Mutations in a minibinder against bacterial thioredoxin

The target is a bacterial thioredoxin, with this sequence: MPFSSISVCPGCGANNRVPAARLADTGRCGACKVPLPPVGEPLNVNQAAFDEIIGAAKVPVLVDFWAEWCGPCRMAAPEVHLLAREVAGQALVLKVDTEAEPRLAARFQVQSIPYFVVFRNGQPALQRAGFTGRAEMRRWLTP

The starting binder has 87 residues: SPDELFEAEFRLFEVLFEQFRGLARQGGPDGRRRAGELMEVLLDMMSKLYFYIRIQERRRPGEERFNERFNQLERYWEEIAAFYESQ

Predicted starting complex, target first:
Amino acid sequence: MPFSSISVCPGCGANNRVPAARLADTGRCGACKVPLPPVGEPLNVNQAAFDEIIGAAKVPVLVDFWAEWCGPCRMAAPEVHLLAREVAGQALVLKVDTEAEPRLAARFQVQSIPYFVVFRNGQPALQRAGFTGRAEMRRWLTP
Amino acid sequence: SPDELFEAEFRLFEVLFEQFRGLARQGGPDGRRRAGELMEVLLDMMSKLYFYIRIQERRRPGEERFNERFNQLERYWEEIAAFYESQ
């Protein structure tokens, strides 16, 4: 099944499917035609969703590899959440739970968490290990 | 051995954590700045220590050493997180 996100229309409350290629776009509600804002929150992804989103994205994508048992990951989570809100429409933020997606973590040779990878045009452009604050992560996402 | 390297790194973490705690309790602009710089080092070390512990818990379930180290790290993390949130 192709990935899609559900956006709730702010005007009429209708559910709207948003395909991977349009996550960073301002869309329109199919029911009432008001604008649908771009995704402004981190998306939790499995491997299939990860591959589809990275392959389709026209903006930078920050990927946060994490696990619940990791203290610094828990400290990074609110920073990542605020970042996703601040960069909505300019970048995407994905979260990969390394307990749920060990093969995806292995693919990027994740050996400590949190671990961040920025993708540009479907390719890794930057990789950073360890806790990082929101301002530094935002810099990774700008040209 | 990897276990010996882990234990050495854990001991180093604890030494640096005590320095962090002292600087955080001292306070003032210099104390907070220096504690913040050390916090960055400690968080990086924690990321690696947590990861090693989890790997060993999967490979060697029932070895109490790694549960003890995890519980110790959780207590250290709580103090570091409280410092971070106070900034």

The site centres on the target's W69, C70, G71 and P72. Nearby lie the nonpolar M75 and F131, a loop from V110 to I113, and the charged R74, E79 and E99. The binder meets this surface with its second and third helices. All structures and binding outcomes described here come from computational prediction, not measurement.

The first design makes F70Y in the binder's third helix, and the predicted effect is positive. Phenylalanine already rests against target W69. Tyrosine keeps that contact and adds a hydrogen bond to the W69 backbone, which probably explains the gain. This becomes the best design so far, and Y70 is carried forward.

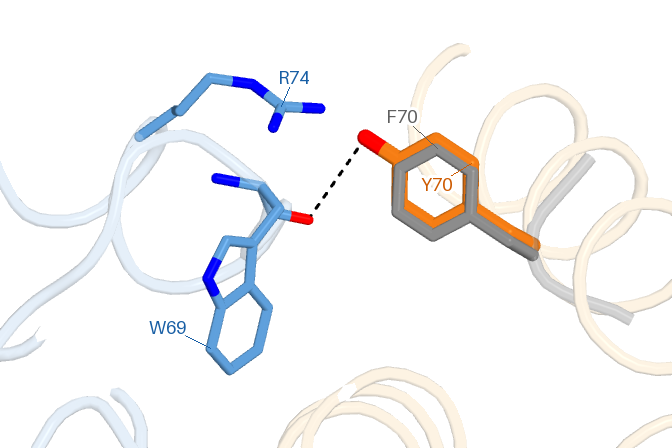
F70Y is shown with the old side chain in gray, the new one in orange, and target W69 and R74 in blue. Only one of the repeated predictions is pictured each time, with dashes for its possible hydrogen bonds; the text counts only contacts that most of the models share.

R54D, in the second helix, is predicted to destabilize the complex greatly relative to the best design so far. Arginine lies against target W69 and forms a salt bridge with target E99. Aspartate still touches W69 but puts a negative charge beside E99, likely turning attraction into repulsion. Binder F51 also loses contact with target I113.

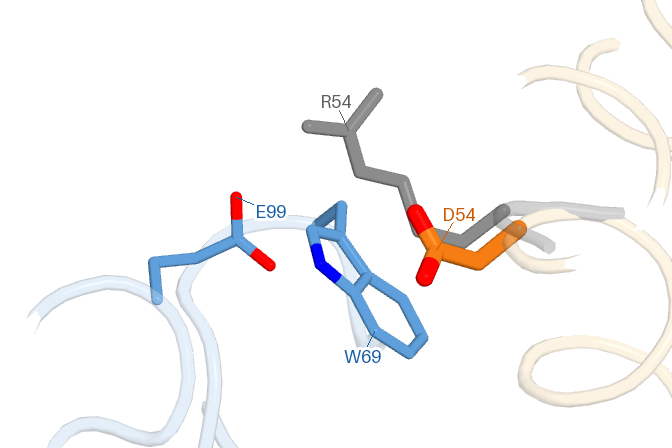
R54D is shown beside target W69 and E99.

The next design pairs F51T with R54F, and predicted affinity is much lower. Binder F51 spans target W69, Q111, S112 and I113, whereas the small threonine reaches only S112. F54 touches target W69 and E99 but cannot form a salt bridge. Either loss could matter, and this design does not separate them.

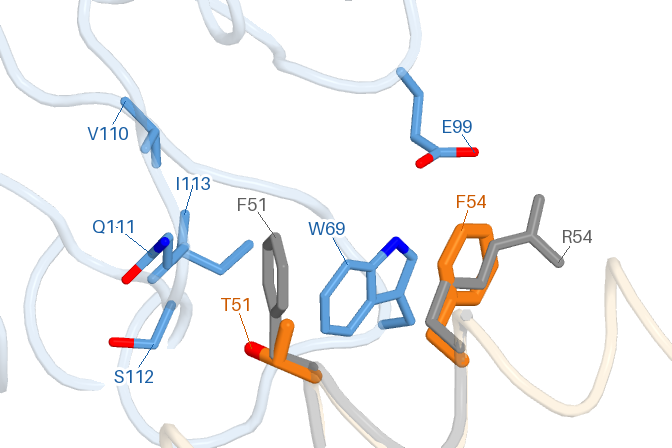
F51T and R54F appear with target W69, E99 and V110 to I113.

For Y50H, in the second helix, the predicted effect is strongly negative. Tyrosine covers the target stretch from W69 to P72. The histidine variant cannot be placed reliably, so there are no new contacts to interpret.

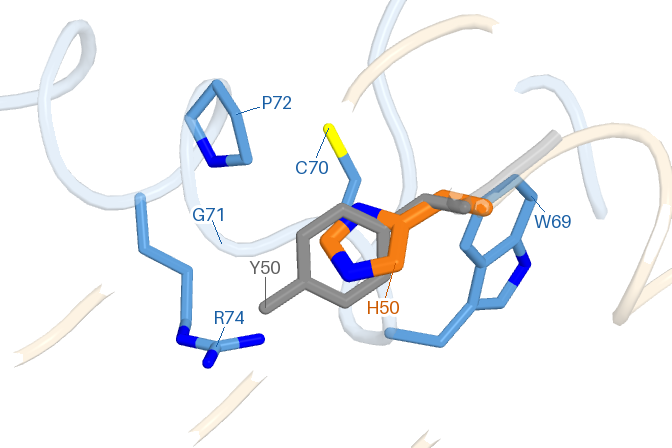
Y50H is shown near target W69 to P72 and R74.

Together, K48L and Y50F give much lower predicted affinity. Leucine settles against target S112, which the lysine only grazes. Phenylalanine keeps the tyrosine's partners, and binder W77 gains contact with target P72. These contacts do not explain the drop, and neither mutation can be blamed alone.

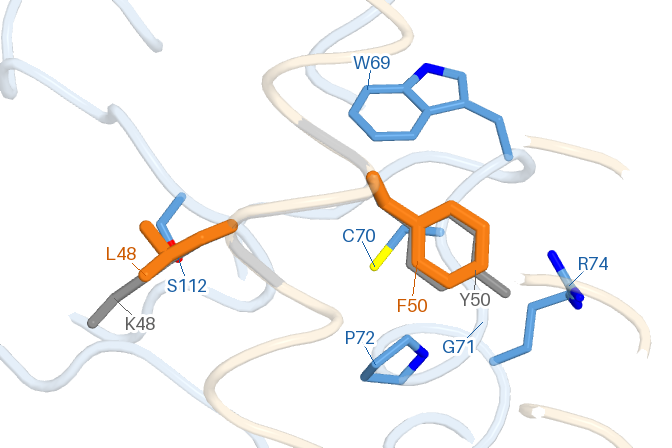
Y50F and K48L appear with target W69 to P72 and S112.

Y84L, in the third helix, is predicted to destabilize the complex. Leucine preserves the contacts with target M75 and F131 but lacks the hydroxyl that hydrogen-bonds to target E79, a plausible cost. Contacts also shift elsewhere: binder L43 and M46 lose nonpolar contacts, while binder S47 and E74 gain bonds to the target backbone.

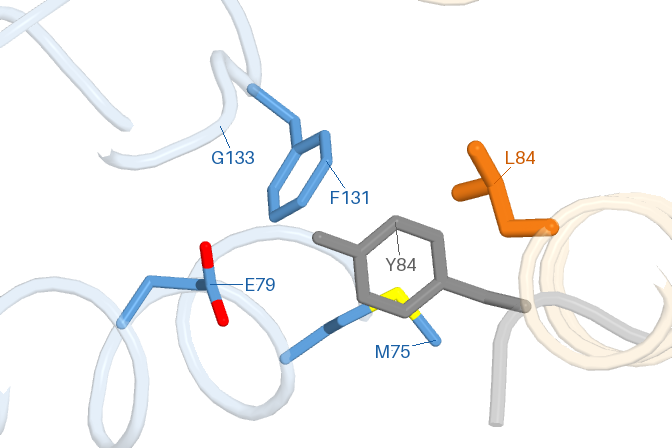
Y84L is shown among target M75, E79 and F131.

With S47Y, in the second helix, predicted affinity is much lower. Serine hydrogen-bonds to the backbone of target I113. A bulky ring may not fit where the chains come this close, though the variant has no dependable modelled arrangement to confirm that.

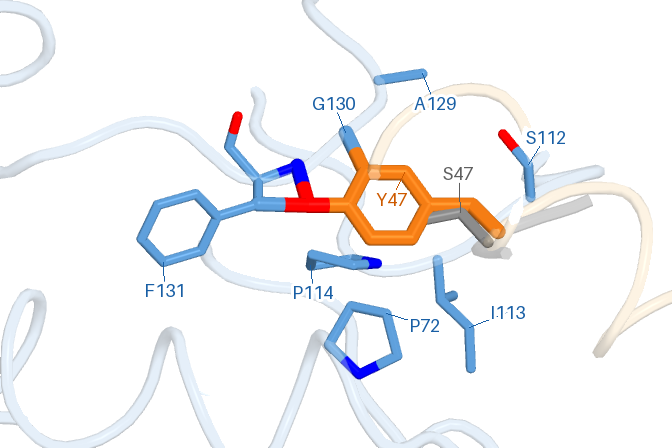
S47Y appears with target P72, S112 to P114 and A129 to F131.

The predicted effect of R54Y is negative. Tyrosine touches target W69 and E99, but the salt bridge disappears, as does the contact between binder F51 and target I113. The penalty is milder than with aspartate, suggesting that removing the positive charge costs less than reversing it.

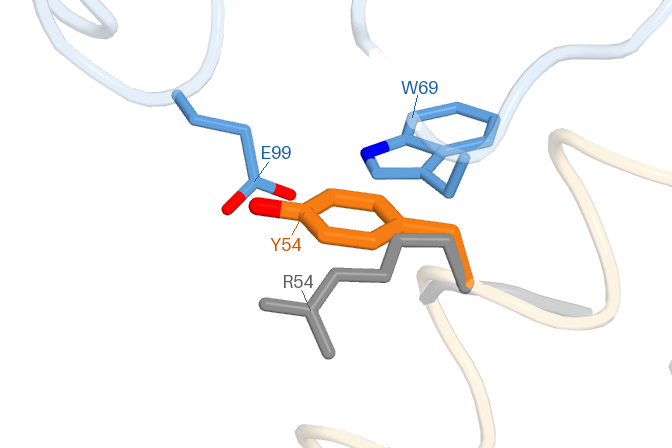
R54Y is shown beside target W69 and E99.

Y50P is predicted to destabilize the complex severely. Of the tyrosine's partners, proline retains only target W69. Binder L43 loses target F131, and binder W77 trades its hydrogen bond to target G71 for nonpolar contacts. Proline lacks the backbone NH that a helix relies on, so distortion of the second helix may contribute.

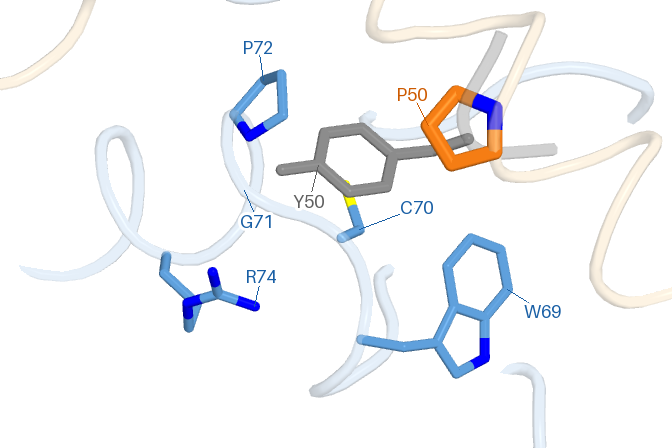
Y50P is shown near target W69 to P72 and R74.

Combining L43M and Y50T leaves predicted affinity about the same. Methionine keeps target M75 and F131 but loses P72, and threonine touches only target W69. Binder W77 shifts its contacts toward target P72 and M75, and both it and Y84 lose their hydrogen bonds to the target. Broad coverage by residue 50 thus seems dispensable in this combination. Neither mutation is kept.

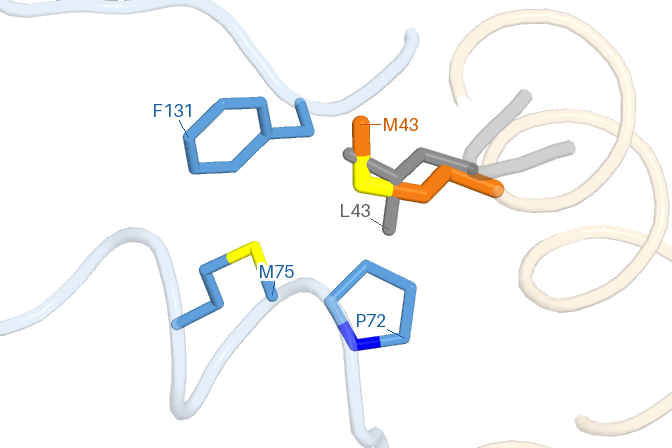
L43M appears with target P72, M75 and F131.

Y70L has a strongly negative predicted effect. Leucine only brushes target W69, giving up both the tyrosine's close contact and its backbone hydrogen bond. The order of tyrosine, then phenylalanine, with leucine far behind the tyrosine, suggests that this spot suits a ring carrying a hydroxyl.

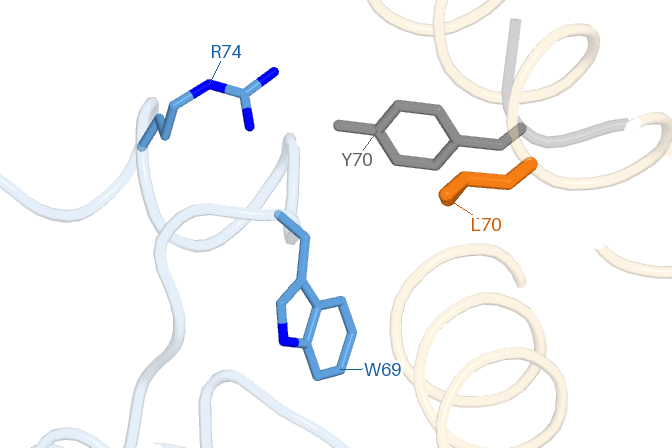
Y70L is shown beside target W69 and R74.

Predicted affinity is much lower with L43F. Leucine sits among target P72, M75 and F131, while phenylalanine misses P72. Along the same helix, binder M46 loses target P72, Y50 loses target G71, and S47 changes how it bonds to target I113. The rigid ring may be unseating its neighbours.

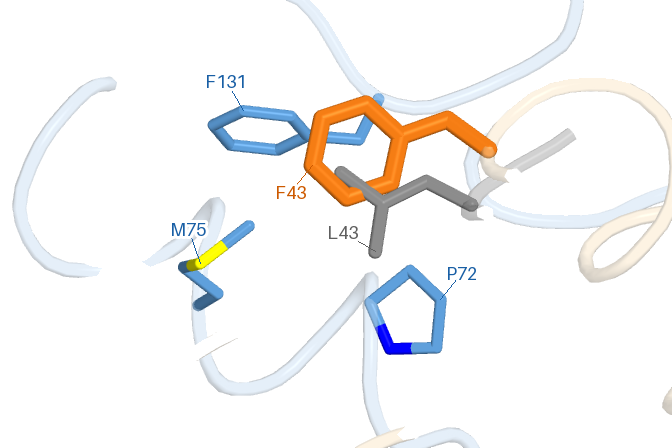
L43F is shown among target P72, M75 and F131.

Y84I is predicted to destabilize the complex. Like leucine, isoleucine keeps target M75 and F131 but loses the hydrogen bond to target E79, and binder L43 again parts from target P72 and M75. Nonpolar contact alone appears insufficient to replace this tyrosine.

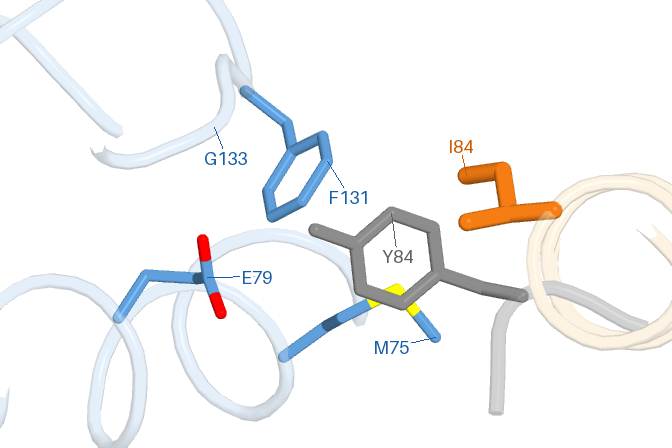
Y84I appears with target M75, E79 and F131.

For M39E, in the second helix, the predicted effect is negative. Methionine lies against target M75, whereas glutamate hardly reaches it. A charged group is probably a poor partner for that nonpolar side chain.

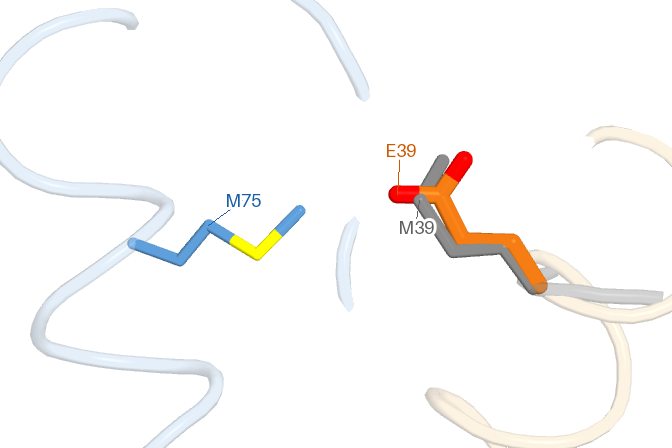
M39E is shown beside target M75.

F51W is predicted to stabilize the complex. Tryptophan keeps the contacts with target W69, Q111, S112 and I113, extends to V110, and hydrogen-bonds to the Q111 backbone. Its larger ring system carries an NH donor, which likely suits a loop with accessible backbone. W51 joins Y70 in the best design so far.

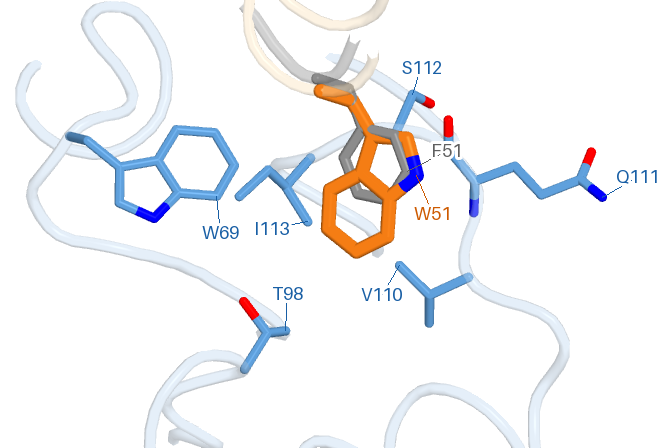
F51W appears with target W69, T98 and V110 to I113.

With E40Q and W77I together, predicted affinity is higher. In the second helix, E40 has no lasting target contact, while glutamine hydrogen-bonds to the backbone of target F131. In the third, isoleucine gives up the tryptophan's hydrogen bond to target G71 and its contact with target R74, and rests on G71 and P72. Binder I80 and A81 now meet target M75, and Y84 lies against target E79, perhaps because the smaller residue lets the helix settle closer. The credit cannot be divided, and both mutations are carried forward.

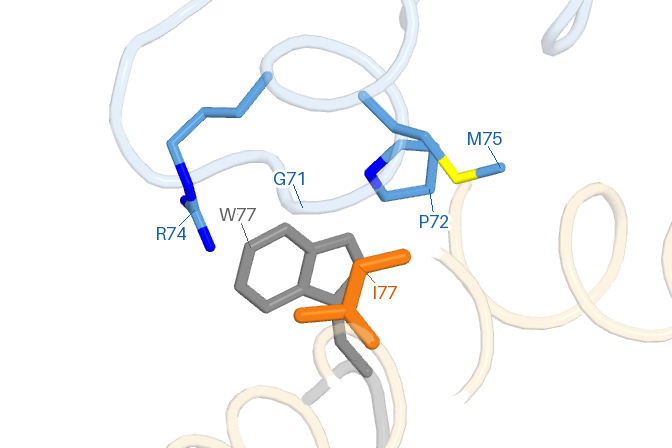
W77I is shown among target G71, P72, R74 and M75.

The predicted effect of Y50T with R58Y is roughly neutral. Threonine again keeps only target W69, and Y58 makes no consistent contact where arginine forms a salt bridge with target E99. The contacts do not explain why these losses cost so little. The best design so far keeps Y50 and R58.

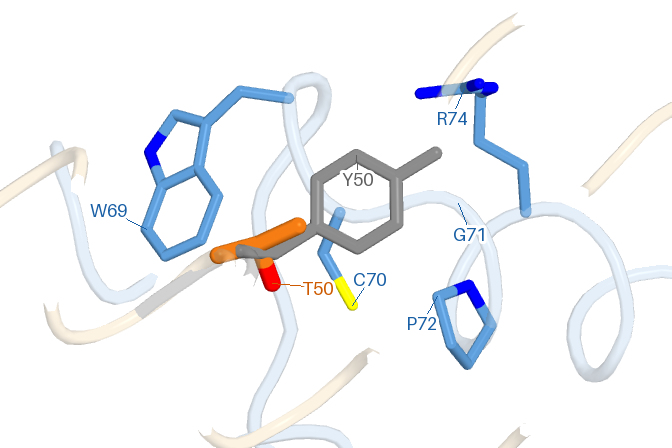
Y50T is shown near target W69 to P72 and R74.

R54M and E74L together are predicted to destabilize the complex greatly. Methionine stays against target W69 but loses the salt bridge to target E99. Leucine removes the salt bridge between binder E74 and target R74, leaving only a glancing contact. Lost charge pairing is the likely cause, though each mutation's share is unknown.

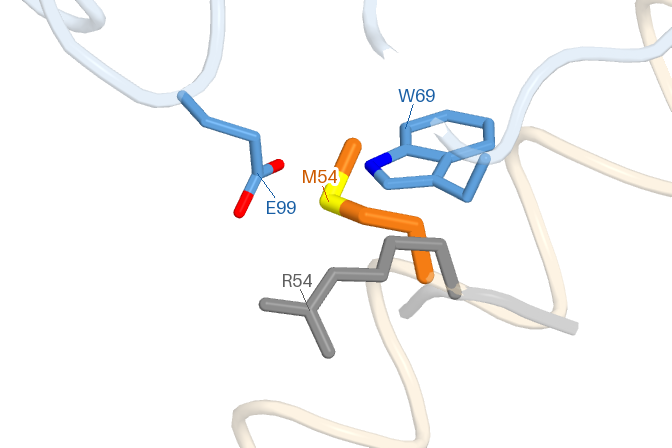
R54M is shown beside target W69 and E99.

Predicted affinity is lower with E74R, in the third helix. The binder's glutamate pairs with target R74, whereas the new arginine finds no stable partner, plausibly because like charges repel. Binder Y70 also loses its hydrogen bond to the backbone of target W69.

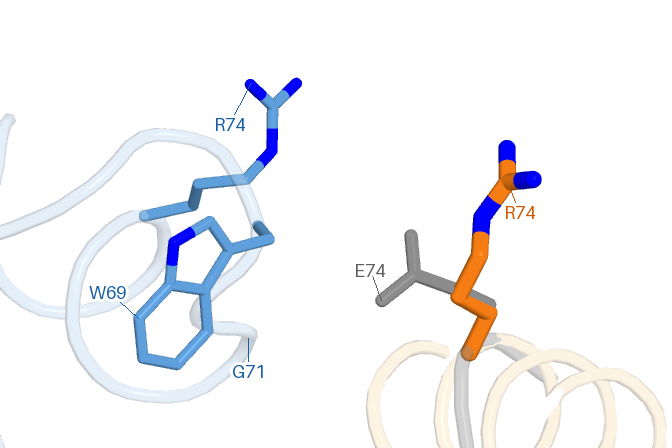
Binder mutation E74R appears with target W69, G71 and R74.

The best design overall carries E40Q, F51W, F70Y and W77I. Its predicted affinity is much higher than that of the starting binder, and its interface is modelled with confidence. Its sequence is: SPDELFEAEFRLFEVLFEQFRGLARQGGPDGRRRAGELMQVLLDMMSKLYWYIRIQERRRPGEERFNERYNQLERYIEEIAAFYESQ

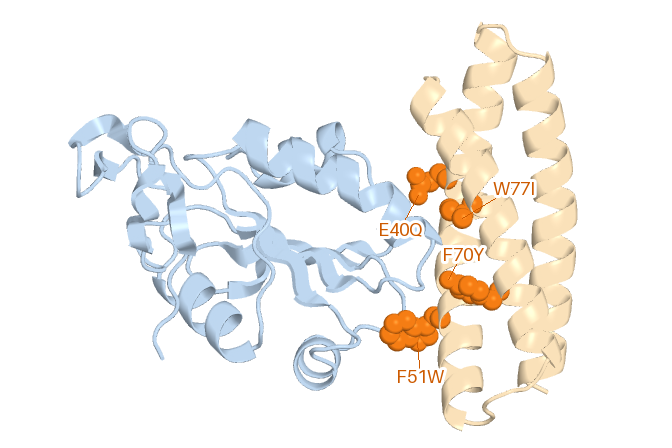
The final complex shows the target in pale blue, the binder in pale orange, and side chains that differ from the start as orange spheres.

Against this target, the predictions favor side chains that combine close packing with a hydrogen bond. Binder Y70 does this at target W69, W51 along the target's V110 to I113 loop, and Y84 at target M75, F131 and E79. They also favor matched charges, with binder R54 facing target E99 and binder E74 facing target R74. A small serine at binder position 47 suits the close approach to target I113. Around target G71, P72, M75 and F131, the preferred binder residues are the nonpolar M39, L43 and I77 and the backbone-bonding Q40, with Q40 and I77 supported only as a pair.

The predictions disfavor removing or reversing the charge at binder position 54, reversing it at 74, placing rings at 43 or 47, putting glutamate at 39, and replacing the tyrosines at 70 or 84 with aliphatic side chains. Position 50 is less clear: tyrosine is the safest choice, threonine is tolerated in both combinations tried, and histidine, proline and phenylalanine paired with K48L are best avoided.